Shaping a minibinder for a Sutterella transcriptional regulator

A tryptophan on one of the target's helices offers a binder two things: a broad ring to lie against and a ring NH that can donate a hydrogen bond. The target is a transcriptional regulator from Sutterella, possibly one domain of it, and the binder is a helical protein of 68 residues.

Target sequence: MERATFKAVCEFFGSQKKTASALGVTPGAVNHVARGRKKLPLWWCLSIERLTGGAFSREALRPDVPWSAFDRQSVHEKPSWRPDARR

Starting binder: NPAEELAKKLGEDQLKDLGSAPVENIKDYLLFVKRLSEAPGISKKTRRKYERIARKAKEIYEKKKAQQ

The two are predicted to dock like this:
Amino acid sequence: MERATFKAVCEFFGSQKKTASALGVTPGAVNHVARGRKKLPLWWCLSIERLTGGAFSREALRPDVPWSAFDRQSVHEKPSWRPDARR
Amino acid sequence: NPAEELAKKLGEDQLKDLGSAPVENIKDYLLFVKRLSEAPGISKKTRRKYERIARKAKEIYEKKKAQQ
């Protein structure tokens, strides 16, 4: 059994500071998660999966979350979910 | 119902930092919450909560996208 961890994500981005910049959060928040003081927030998993090209899936990052509550493929059908987006 | 359970976890910490995130990350969150608002079997209260969060996240997304 092998699981991706948030520490490996930080290595992928190069540092905790670079990870924080990629996610748009503070380095302190990243450090708390990397040390296991705080659970990895769910929206971070979504962004990490996209930013790493699937190297770290949301299921790998948070296997305790019932991701089957929604279908990932339905979320990615079109980037133009445009109910009110003006283009 | 997992979408009902998630509603208790999503509302407090997500929007606070969201405006600092790259536009693509804001879009990820918006689509996630929008999907949850459409989940079968959630209460109307939970559905309204997700819809309110999605509306605010969309405003943040549009402002950030305009900055491109």

That tryptophan is target W43. In the starting design, binder helix 3 lies against it and against target L46, R50 and F70, while helix 1 meets the loop around target P66. Residues belong to the binder unless marked as the target's. All structures and binding changes here are computed predictions, not measurements.

Is D17T with K27L likely to harm the starting design's binding? Prediction: no, it is likely beneficial. In helix 2, D17 only grazes target G24, whereas threonine hydrogen-bonds to target W43. In helix 3, K27 has no lasting partner, but leucine rests on target P79. Either gain could be responsible, and this variant becomes the current lead.

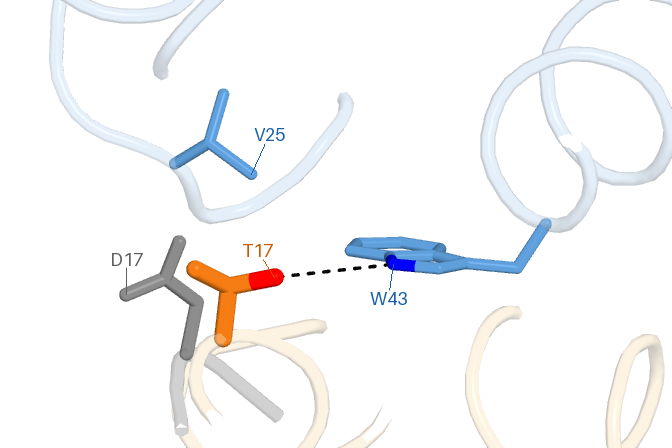
D17T beside target V25 and W43, with the old side chain gray, the new one orange and target residues blue. Each close-up shows one of several predicted models, with close polar atoms joined by dashes; the discussion ignores those that don't recur across predictions.

Which binds more tightly, the variant with L6M and S20T or the current lead? Prediction: the current lead. In helix 1, methionine keeps target P66 but trades target L42 for V65 and W67. T20 and Q14 gain hydrogen bonds to the target backbone. However, P2 leaves target P66 and D28 loses its bond to target S47, so the losses may outweigh the gains.

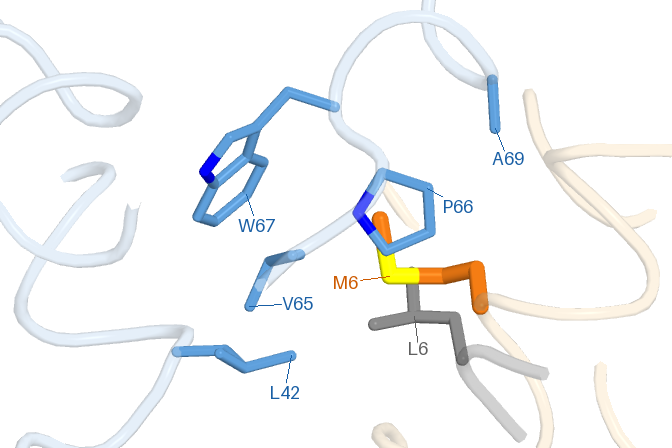
L6M among target L42, V65, P66 and W67.

If E24L and Y61N are introduced, does binding drop? Prediction: yes, it drops. E24 in helix 3 hydrogen-bonds through its backbone to target R50, which leucine only brushes. Position 61 in helix 4 makes no steady contact either way, but L30 loses target W81. A shift in how helix 3 sits could explain both losses.

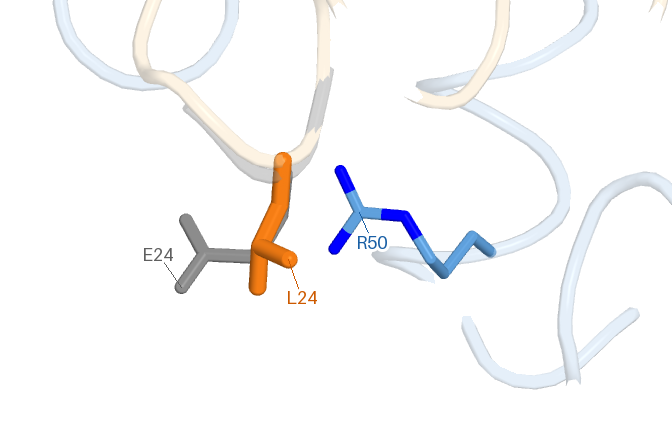
E24L beside target R50.

How does the variant with K9Y and S20T bind compared with the current lead? Prediction: far more tightly. K9 in helix 1 forms a salt bridge with target D64 but lies near the like charge of target R62. Tyrosine removes that repulsion, bonds to the backbone of target D64 and lies against target V65 and P66. In helix 2, T20 turns a glancing contact into a hydrogen bond with the backbone of target G24. Neither mutation is tested alone, and both are carried forward.

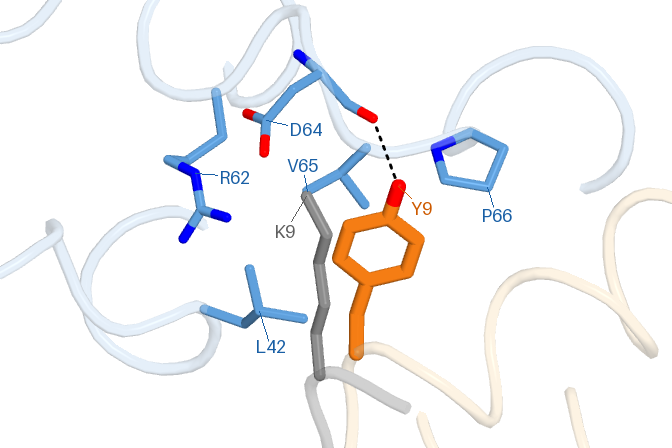
K9Y beside target R62, D64, V65 and P66.

What is your verdict on T17I with N25L: a help, a hindrance or neither? Prediction: a major hindrance. Isoleucine lacks the hydroxyl that can bond to target W43. Leucine in helix 3 cannot reproduce N25's hydrogen bonds to target R50 and the backbone of target A22, and it may crowd this polar spot. No reliable bound arrangement emerges, so these reasons are inferences.

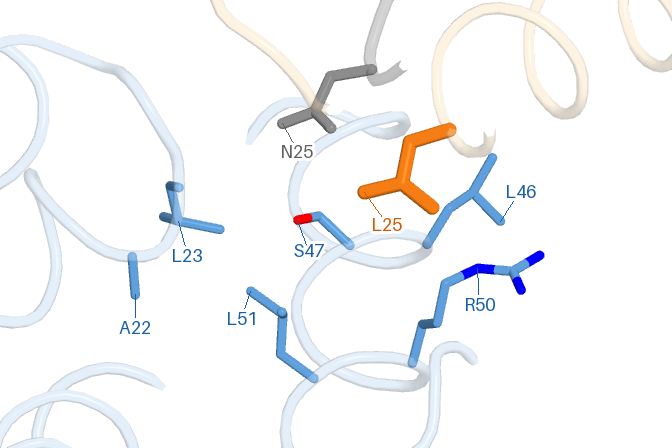
N25L among target A22, S47 and R50.

Is the variant with P2K and A21L a weaker or stronger partner? Prediction: much weaker, it appears. In the current lead, P2 in helix 1 touches target A69, and the loop residue A21 sits against target W43. The variant cannot be placed with confidence. Leucine may be too large beside the tryptophan, though losing the proline could also matter.

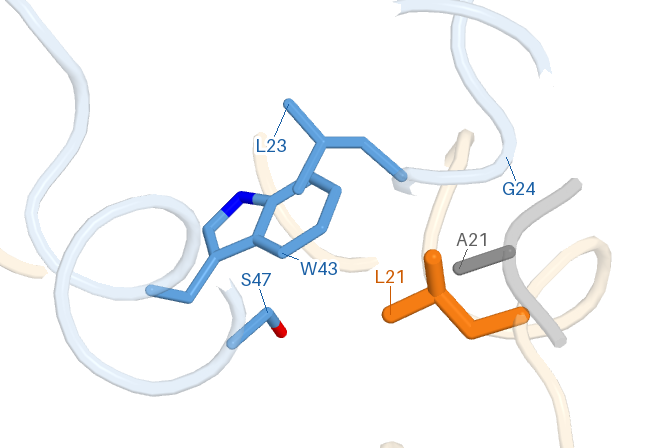
A21L near target L23, G24 and W43.

Is L30Y with R35I likely to be harmful? Prediction: yes, very harmful. Both lie in helix 3. Tyrosine retains target W81, while isoleucine keeps target F70 but exchanges target P79 for S74. Despite some gains elsewhere, Q14 loses target W43, and hydrogen bonds from N25 to target A22 and from D28 to target S47 disappear. The disturbance seems to spread across the interface.

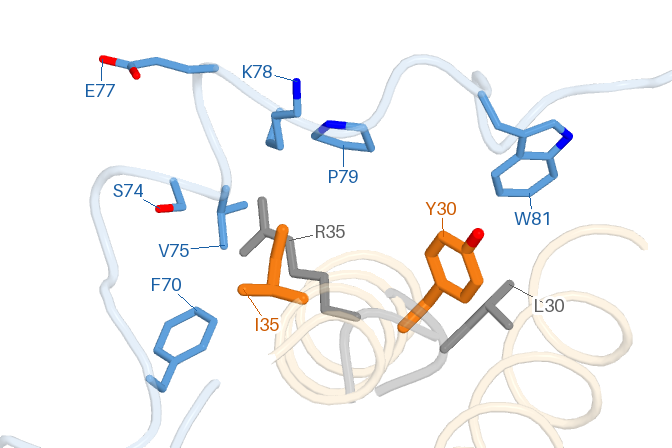
R35I and L30Y near target F70, S74, P79 and W81.

Which holds the target more tightly, the variant with A3L and N25G or the current lead? Prediction: the variant. Leucine in helix 1 reaches target S68, where alanine has no steady contact. Glycine gives up N25's hydrogen bonds and only skims target S47 and R50, while Q14 gains a bond to the backbone of target L42. N25's bonds therefore look dispensable, suggesting that the earlier setback with N25L reflects bulk or the accompanying T17I. Both mutations join the current lead.

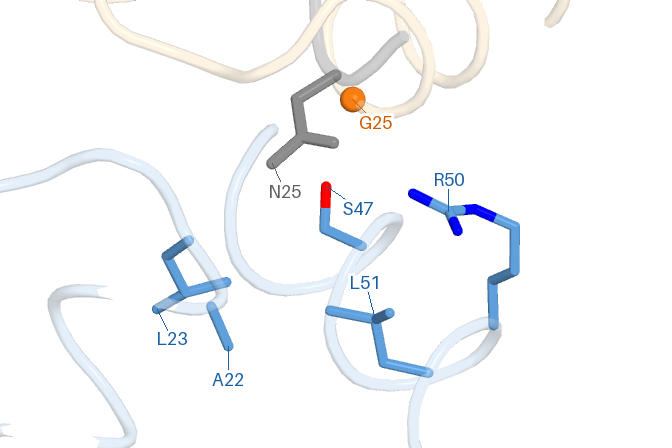
N25G among target A22, S47 and R50.

Suppose P22T and K63A are introduced: does binding fall? Prediction: yes, sharply. K63 in helix 4 has no steady target contact, and the loop residue P22 only grazes target A22, L23 and G24, yet no convincing complex forms in the model. Contacts do not explain this, but proline's rigidity may hold the loop in shape.

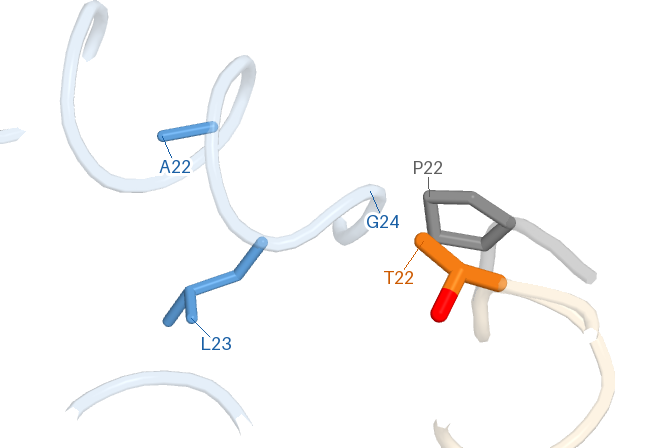
P22T beside target A22, L23 and G24.

How does binding with K16E and A54F compare with that of the current lead? Prediction: it is weaker. Position 16 in helix 2 has no steady contact with either charge. Phenylalanine in helix 4 reaches target W81, but Q14 slips off target W43 and D28 loses its bond to target S47. The added contact apparently does not repay these losses.

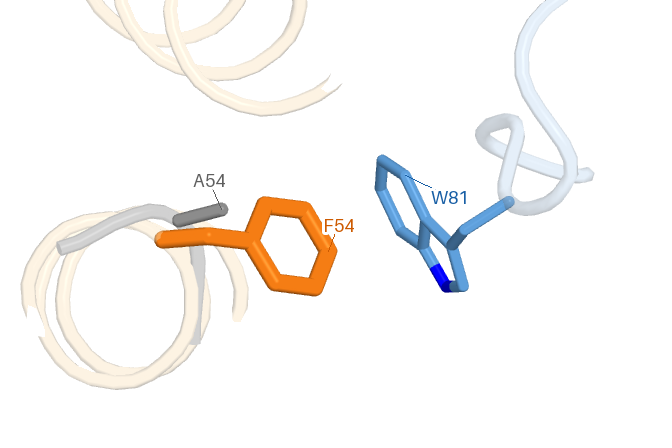
A54F beside target W81.

Would you call P22T with S37A a help, a hindrance or neither? Prediction: a serious hindrance. S37 in helix 3 has no lasting contact to lose, and P22 only its light touch around target G24, yet the binder's placement becomes uncertain. A second failure with a different companion casts suspicion on P22T without isolating it.

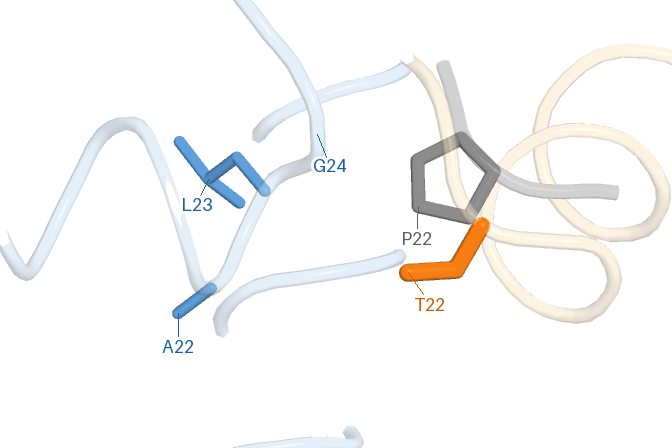
P22T near target A22, L23 and G24.

Do R35L and E62D make a weaker or stronger partner? Prediction: a far weaker one, it appears. R35 now rests against target D71, whereas leucine meets target F70 and S74. Position 62 in helix 4 stays off the interface. P22 settles closer to the target, but Q14 loses target W43 and T20 its bond to target G24. Together with the R35I variant, this suggests that a long, charged side chain suits position 35.

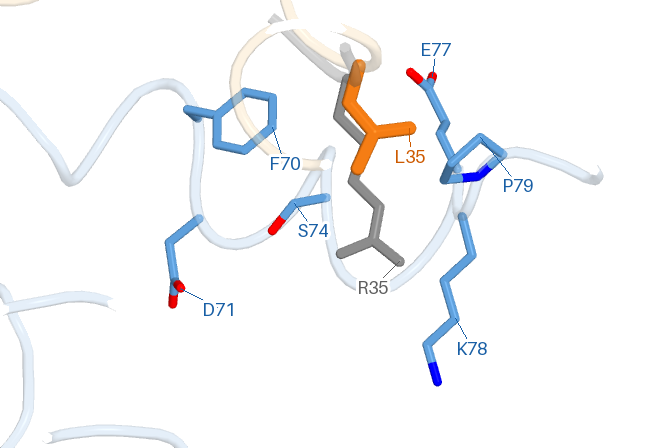
R35L among target F70, D71 and S74.

Are E24V and F32K likely to damage binding? Prediction: yes, severely. E24 now scarcely reaches target R50, but F32, midway along helix 3, nestles against target L46, W67 and D71. The variant has no dependable placement. Burying lysine's charge in this largely nonpolar patch is a plausible cause, though valine, a poor helix former, may contribute.

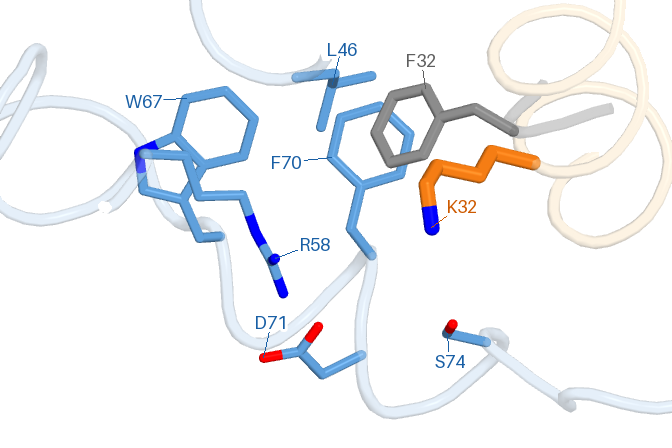
F32K among target L46, W67, F70 and D71.

Which is the tighter binder, the variant with L6F and L18F or the current lead? Prediction: the current lead, by a wide margin. F6 extends beyond target P66 to target V65, W67 and F70, while F18 in helix 2 stays on target W43. L3 changes partners and Q14 loses its hold on target L42, so the larger rings may displace their neighbors.

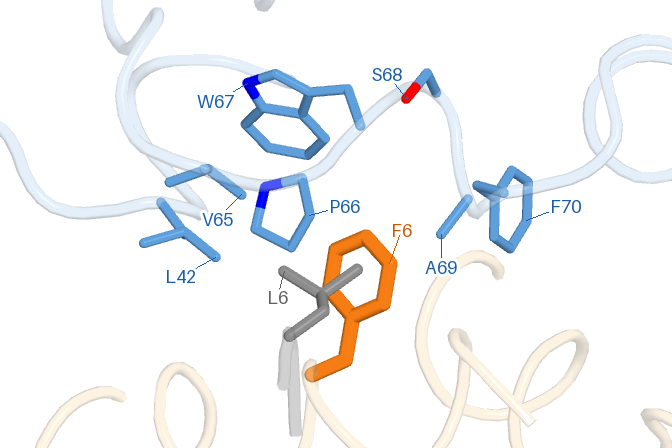
L6F among target V65, P66, W67 and F70.

With Y29S and A39V introduced, does binding decline? Prediction: yes, steeply. Y29 in helix 3 covers target W43 and L46, a surface serine is too small to span. In the following loop, A39 touches target F70, where valine adds bulk. With no trustworthy model of the complex, either mutation could be responsible.

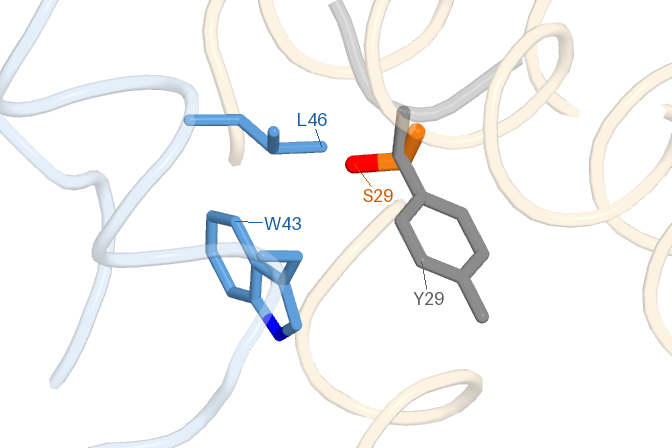
Y29S beside target W43 and L46.

How does the variant with L6F and E38W bind relative to the current lead? Prediction: much more weakly. Tryptophan in helix 3 swaps E38's hydrogen bond to target S80 for contact with target K78. F6 again touches more of the target than leucine does, and L3 again leaves target S68. D28 also loses target S47, and F32 loses target D71. The repeated shift hints that phenylalanine fits position 6 poorly.

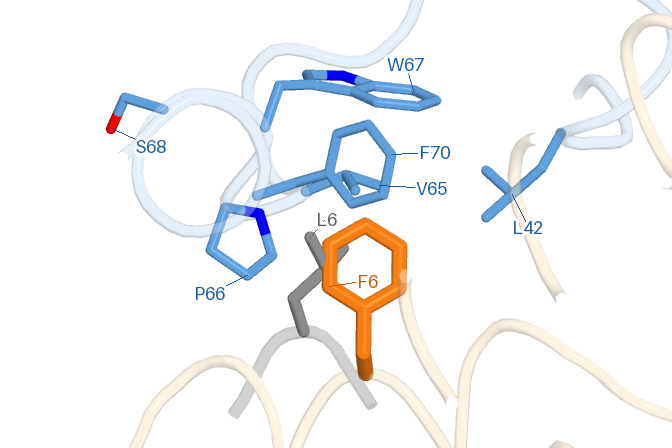
L6F among target L42, V65, P66 and W67.

Do L18H and D28S help, hinder or do neither? Prediction: they hinder greatly. Histidine puts a polar ring where L18 meets target W43. Serine in helix 3 cannot keep D28's salt bridge to target R50 and may be too short to bond to target S47. The binding arrangement becomes uncertain, and the two effects cannot be separated.

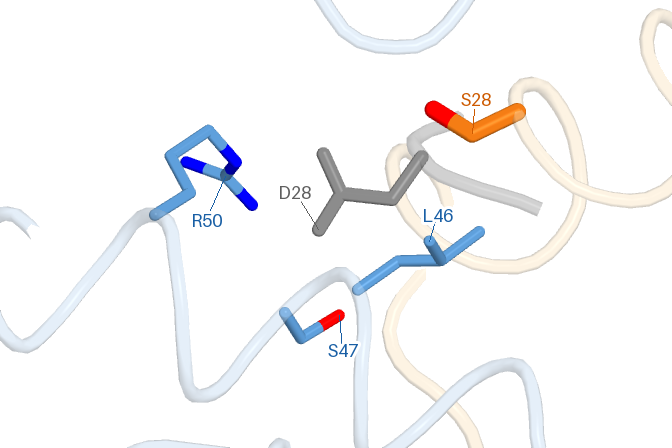
D28S beside target L46, S47 and R50.

The best design overall carries A3L, K9Y, D17T, S20T, N25G and K27L. It is predicted to bind far better than the starting design, with a confidently modelled interface.

Final binder: NPLEELAKYLGEDQLKTLGTAPVEGILDYLLFVKRLSEAPGISKKTRRKYERIARKAKEIYEKKKAQQ

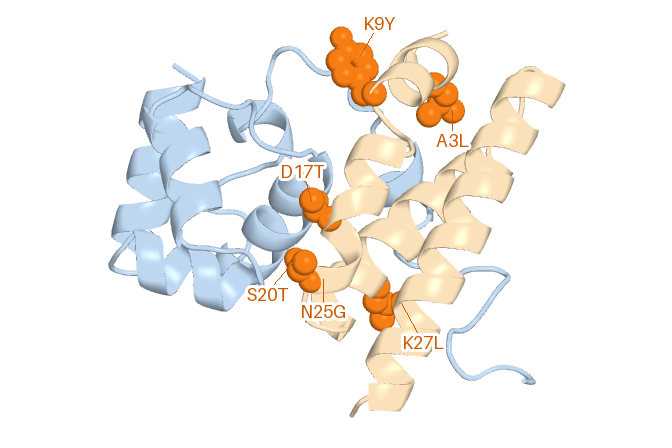
The final complex, with the target pale blue, the binder pale orange and side chains that differ from the start as orange spheres.

What, then, does this target want? Around target W43, the predictions favor nonpolar contact from L18, A21 and Y29, with hydrogen bonds from Q14 and T17 and another from T20 to nearby target G24. Helix 3 supplies an acidic D28 for target R50, an aromatic F32 for target L46 and W67, and a long, charged R35 beside target D71. Its leucines 27, 30 and 31 meet target P83, W81 and P79, while E38 bonds to target S80. Along helix 1, the favored set is L3, L6 and an uncharged, aromatic Y9 against the loop around target P66.

Because the mutations come in pairs, the warnings are inferences. The predictions favor keeping proline at 22 and small residues at 21 and 25, and avoiding larger side chains at 6, a charge at 32, branched nonpolar residues at 35 and serine at 28 or 29. They also disfavor adding contacts at the edge while loosening those around target W43 and S47.